User: An isoleucine stands out among the charged side chains on one helix of my target, a DUF3343 domain-containing protein from Aminobacteriaceae. What would suit this surface in a nanobody?

Target sequence: MKDVRCIVTFEVTSMALLFERTCRKKGIPAKVVPVPRKLSSSCGLACEFPCGSADDVRALCIERKIDVESYHELEDDWT

Starting nanobody: QVQLQESGGGLVQAGGSLRLSCAASGNTSHIKAMGWYRQAPGKEREFVAAITRNGSTTYADSVKGRFTISRDNAKNTVYLQMNSLKPEDTAVYYCASETLRYWGQGTQVTVSS

Reply: We can follow the nanobody's edits, comparing each step with the running best. All structures and effects here are computed, not measured, and come from comparing how predicted interfaces rate. Numbering is sequential along each chain and follows no antibody scheme.

User: What happens with K32→Q in CDR1 and E98→I in CDR3?

Reply: The starting nanobody has no reliable placement, so the old contacts are unknown. Computed binding goes down. The variant's placement is also uncertain, leaving no structural explanation.

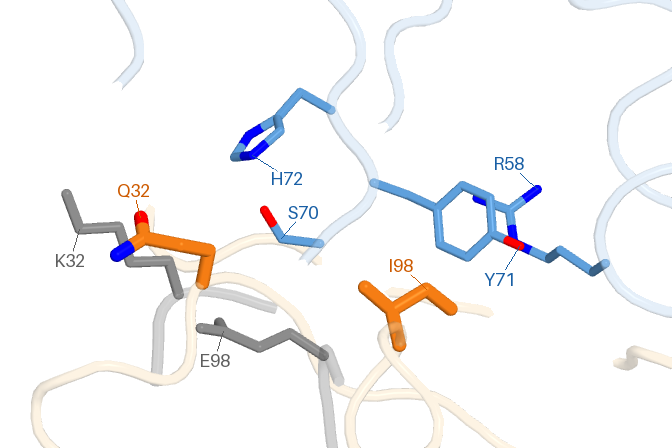
K32→Q and E98→I near target R58 and Y71, with the old binder laid onto the new pose (old side chains gray, new ones orange, target residues blue). These views use one predicted model apiece and draw its polar contacts as dashes; the discussion ignores those that don't recur across predictions.

User: And E98→P with L100→G, both in CDR3?

Reply: Again there are no trustworthy contacts to start from. Computed binding drops. The nanobody still finds no definite position, so contacts cannot say why.

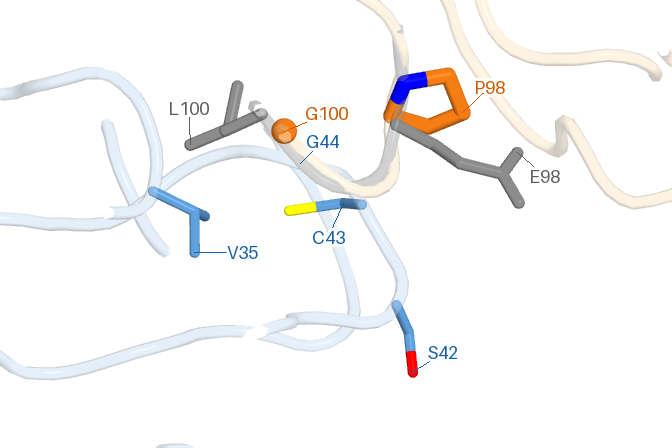
E98→P and L100→G near target V35, S42, C43 and G44, with the old binder laid onto the new pose.

User: What about S56→T and T58→I in CDR2?

Reply: Neither old residue has known partners. Computed binding goes up, making this the running best. A pose emerges in which binder I58 rests against target A59 and E63, while T56 grazes target D56. Added nonpolar surface against the helix probably helps, though the edits are not separated.

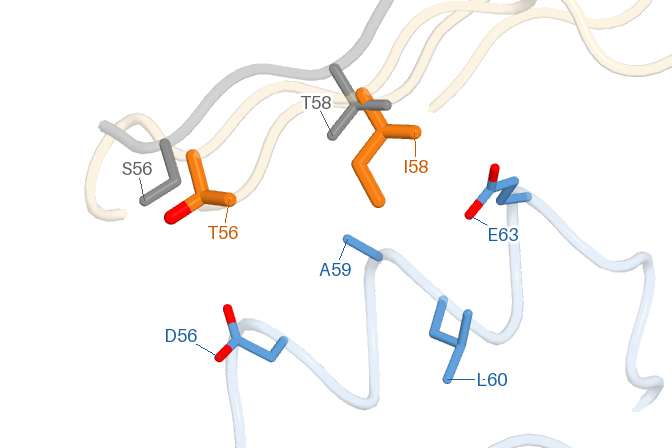
S56→T and T58→I beside target D56, A59, L60 and E63.

User: How do G35→P in CDR1 and T52→Y in CDR2 fare?

Reply: G35 just reaches target I62, the helix's isoleucine, and T52 lies against target D55 and A59. Computed binding falls sharply. The pose becomes uncertain, perhaps because tyrosine crowds the helix or proline distorts the nanobody's backbone.

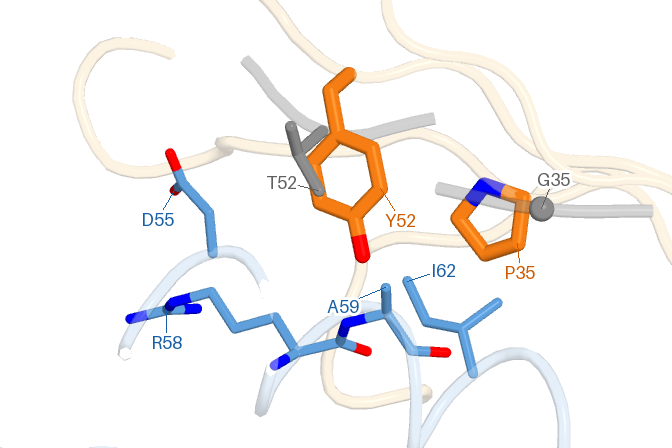
G35→P and T52→Y with target D55, R58, A59 and I62.

User: What does I58→F do alone?

Reply: Binder I58 sits on target A59 and E63. With phenylalanine, computed binding goes down. No dependable pose remains, suggesting that the ring fits this spot less well than a branched aliphatic chain.

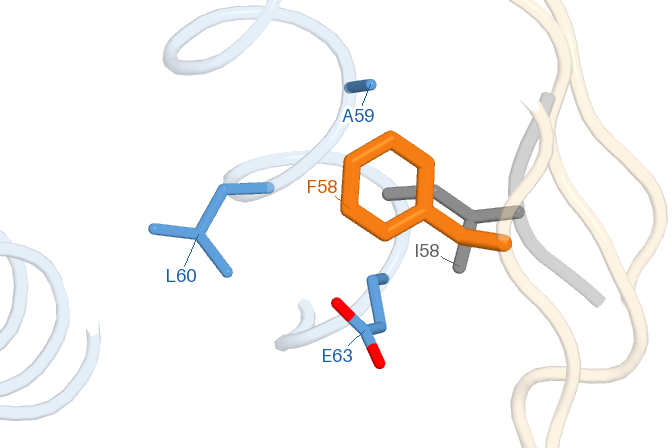
I58→F beside target A59, L60 and E63.

User: And reversing a charge with K32→E?

Reply: K32 leans on target R58, bringing two positive charges close. Computed binding holds level, and the edit is not kept. E32 still meets R58, and binder T52 and T56 gain hydrogen bonds to target D55. These contacts don't explain why removing the repulsion brings no gain.

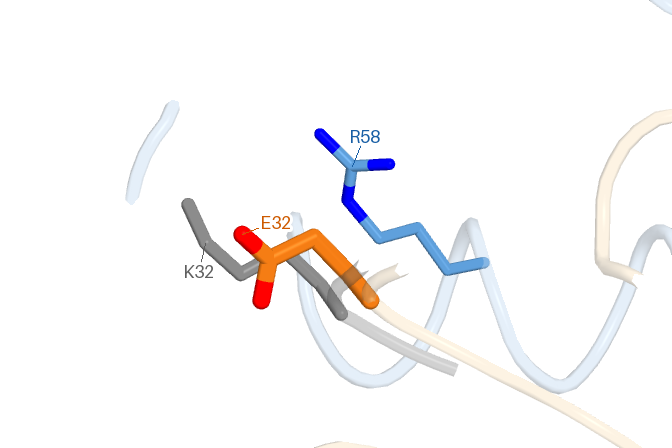
K32→E next to target R58.

User: What comes of N54→Y in CDR2 with E98→Y?

Reply: N54 hydrogen-bonds to target D55, while E98 forms a salt bridge with target R58 and touches target Y71. There is a large drop in computed binding. The variant cannot be placed reliably; losing the charge pair or adding two bulky rings could be responsible.

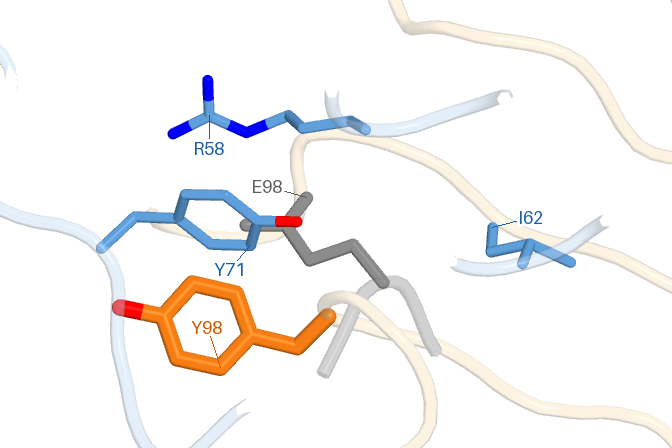
E98→Y near target R58, I62 and Y71, with the variant laid onto the earlier design's pose.

User: What about A96→V and E98→D in CDR3?

Reply: A96 has no consistent partner, and E98 meets target R58 and Y71. Computed binding rises, and both edits join the running best. D98 keeps the salt bridge and nestles against R58, V96 brushes target I62, and binder N54 gains a backbone hydrogen bond with target D55, though T52 leaves target A59. The shorter acid may seat the loop better, but either edit could contribute.

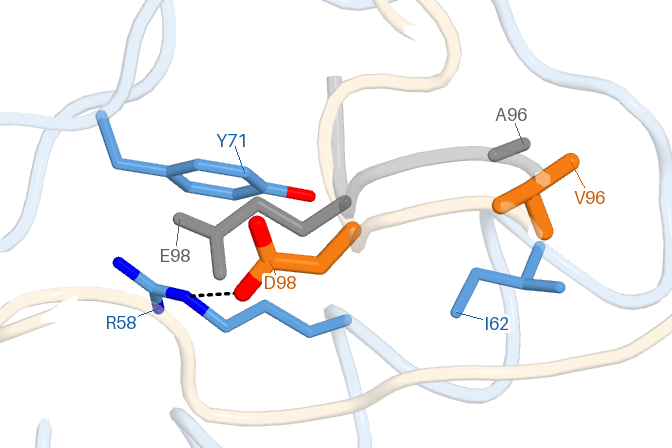
A96→V and E98→D with target R58, I62 and Y71.

User: How does the step with T52→D and N54→S turn out?

Reply: Both old residues lie against target D55, with N54 adding its backbone hydrogen bond. Computed binding goes down steeply. The pose is no longer clear. An acid facing D55 plausibly repels it, although the serine's part is unresolved.

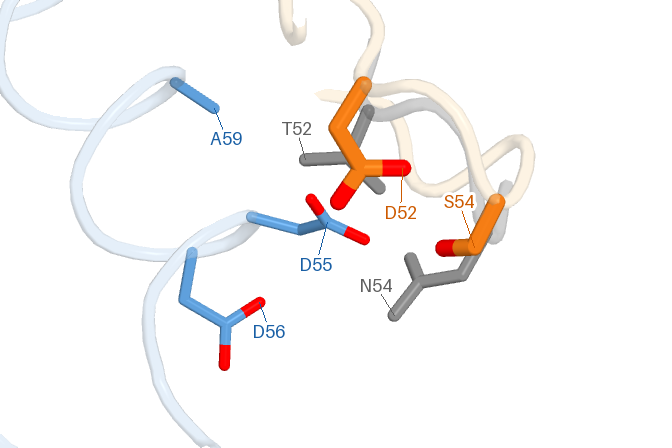
T52→D and N54→S near target D55, D56 and A59.

User: And M34→P in CDR1 with R53→Y in CDR2?

Reply: M34 only skims target I62, as R53 does target D55. Computed binding ends up far lower. P34 still skims I62, and Y53 has no stable partner. Binder R45 gains a backbone hydrogen bond with target K65, but Y37, N54 and D98 each lose a contact, and K32's charge nears target R58. Such scattered changes suggest a shifted interface, possibly from proline straining the backbone.

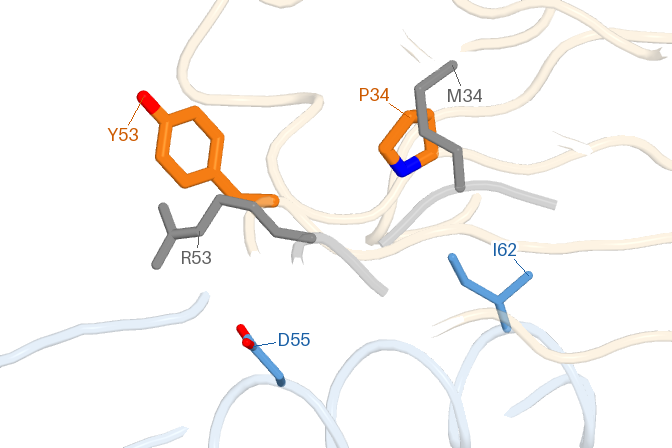
M34→P and R53→Y with target D55 and I62.

User: What if T52→F comes with R101→V in CDR3?

Reply: T52 touches target D55. R101 makes a salt bridge with target E11, hydrogen-bonds to the backbone of target V68 and E69, and lies along E69. Computed binding plunges. There is no reliable pose; valine cannot replace those polar bonds, and phenylalanine may be too large beside D55.

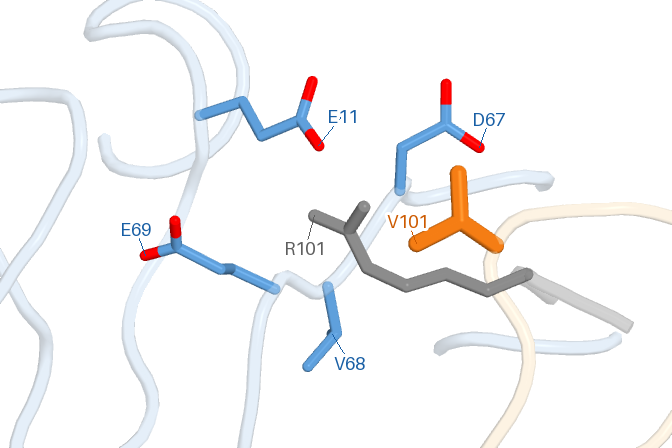
R101→V near target E11, D67, V68 and E69.

User: What do T56→N and I58→V change?

Reply: T56 lightly touches target D56, and binder I58 covers target A59 and E63. Computed binding is essentially unchanged, so the running best stands. N56 hydrogen-bonds to D56, while V58 holds E63 but loses A59. The gain and loss may cancel.

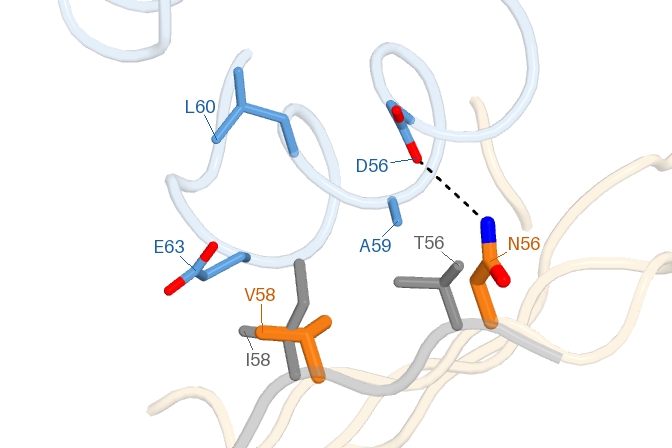
T56→N and I58→V beside target D56, A59, L60 and E63.

User: How about S97→Y and R101→E in CDR3?

Reply: S97 grazes target I62, and R101 engages target E11, V68 and E69. This pair sends computed binding down. Y97 still only grazes I62, and E101 has no lasting contact. Binder R53 gains a salt bridge with target D55, but A50 and N54 lose contacts. Repulsion between E101 and the target's glutamates is a likely contributor.

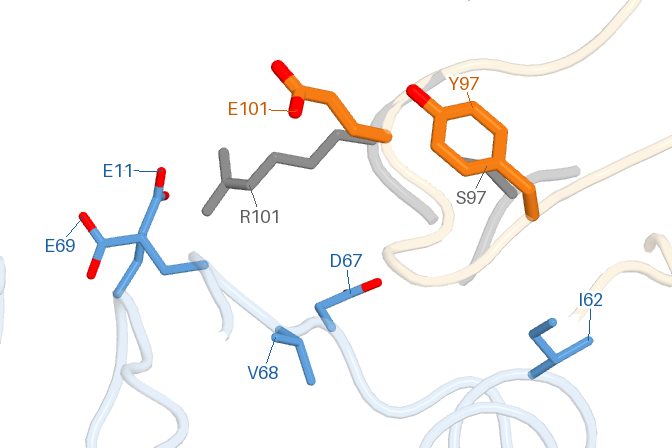
S97→Y and R101→E with target E11, I62, V68 and E69.

User: And A33→Y in CDR1 with R101→Y?

Reply: A33 sits against target R58, and R101 has the same partners as before. Computed binding drops a long way. The model settles on no clear pose. Crowding at R58 and loss of the bridge to target E11 are both plausible causes.

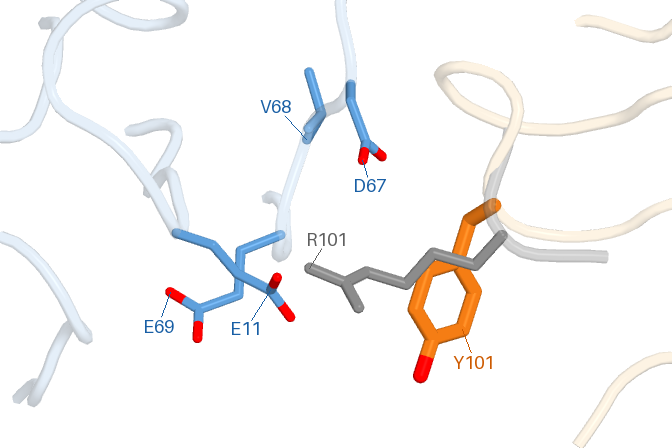
R101→Y near target E11, V68 and E69, with the variant laid onto the earlier design's pose.

User: What does K32→Q do alongside S97→T?

Reply: K32 now rests on target A54, D55 and R58, while S97 brushes target I62. Computed binding hardly moves, and neither edit is kept. Q32 retains only R58, T97 behaves like the serine, and binder A33, N54 and I58 each lose a contact. Those losses do not show in the outcome.

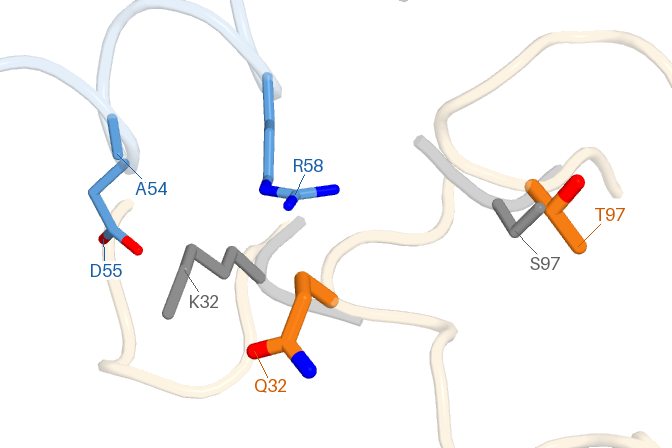
K32→Q and S97→T with target A54, D55 and R58.

User: What about N54→T by itself?

Reply: Binder N54 lies against target D55 and shares a backbone hydrogen bond with it. Computed binding stays about the same, and the running best keeps its asparagine. T54 scarcely reaches D55, so that bond appears dispensable.

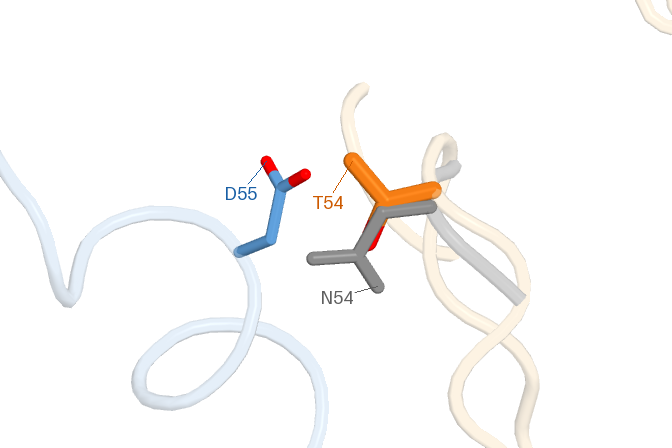
N54→T next to target D55.

User: And R101→N by itself?

Reply: R101 links target E11 with the backbone of target V68 and E69. Computed binding goes down. N101 makes only glancing contact with V68 and E69, and the salt bridge is gone. This step isolates the arginine, whose reach and positive charge probably both matter.

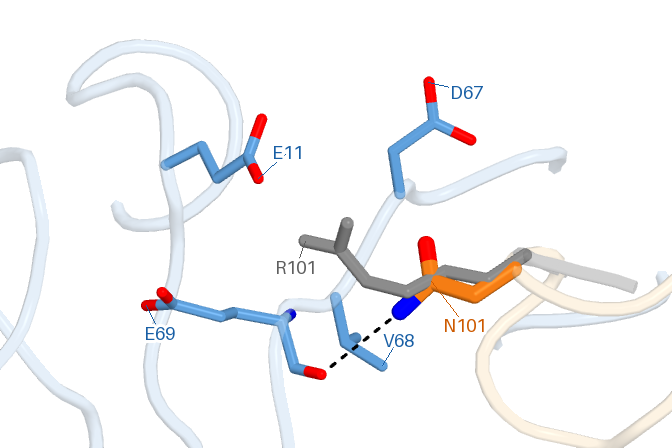
R101→N near target E11, D67, V68 and E69.

User: What follows from R53→Y with I58→Y?

Reply: R53 just touches target D55, and binder I58 spans target A59 and E63. Computed binding declines. Y53 finds no regular partner, while Y58 keeps A59 and hydrogen-bonds to target D56 but gives up E63. As with phenylalanine, a ring may suit this position poorly, though R53→Y could share the blame.

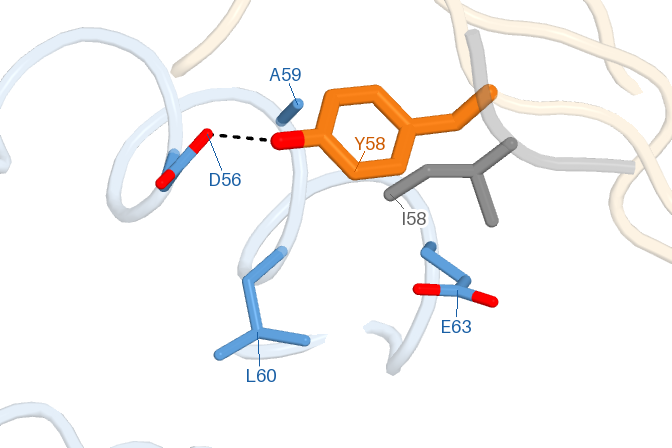
I58→Y beside target D56, A59, L60 and E63.

User: How does A50→V in CDR2 fare?

Reply: A50 rests on target I62. Computed binding goes up, and the edit is carried forward. V50 reaches both target A59 and I62, binder V96 closes onto I62, and R45 gains a backbone hydrogen bond with target K65, while N54 eases off target D55. The two extra methyl groups likely fill space against the helix.

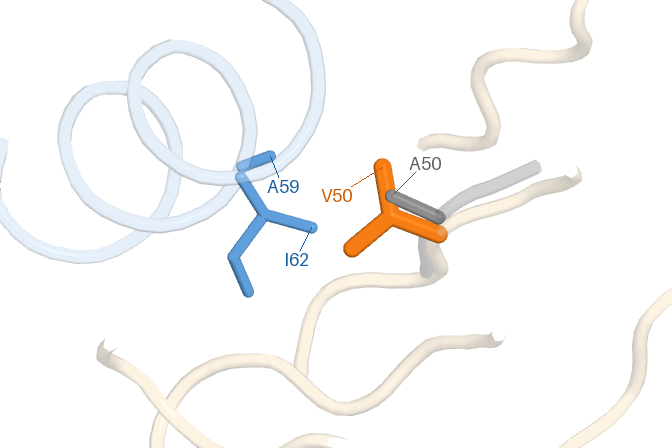
A50→V with target A59 and I62.

User: Which design is best overall?

Reply: The one carrying A50→V, S56→T, T58→I, A96→V and E98→D. Its computed binding is far above the start's, and its predicted interface is moderately confident.

Final nanobody: QVQLQESGGGLVQAGGSLRLSCAASGNTSHIKAMGWYRQAPGKEREFVAVITRNGTTIYADSVKGRFTISRDNAKNTVYLQMNSLKPEDTAVYYCVSDTLRYWGQGTQVTVSS

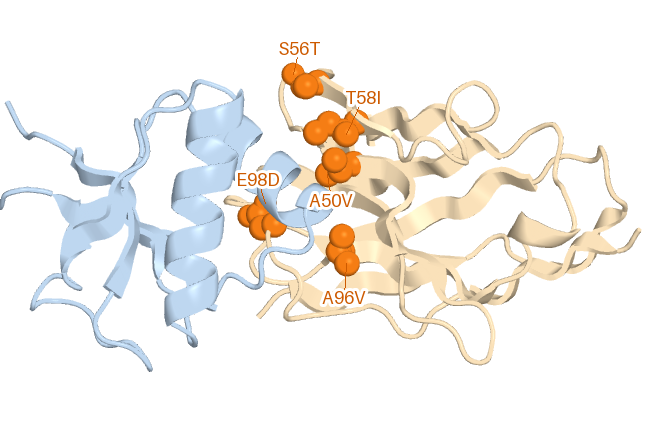
The whole final complex, with the target pale blue, the binder pale orange and side chains that differ from the start as orange spheres.

User: So what does this target want from a binder?

Reply: The predictions favor a nonpolar cradle around target I62, formed by binder V50, V96 and L100 with framework Y37 and F47. Y37 also hydrogen-bonds to the backbone of I62. Beside this, a branched aliphatic residue at binder position 58 covers target A59 and E63, and binder T99 lies against target V68 and Y71.

Around that center, they favor complementary charges: an acid at binder position 98 for target R58, and arginine at 101 for target E11. Binder R53 also pairs with target D55 in the final model, though its contribution is never isolated. Binder positions 32 and 54 tolerate some polar substitutions.

They disfavor an aromatic ring at binder position 58 and replacement of R101. Less certainly, because the edits come in pairs, they also argue against rings at binder positions 33, 52, 53, 54 and 98, an acid at 52 facing target D55, and proline at 34, 35 or 98.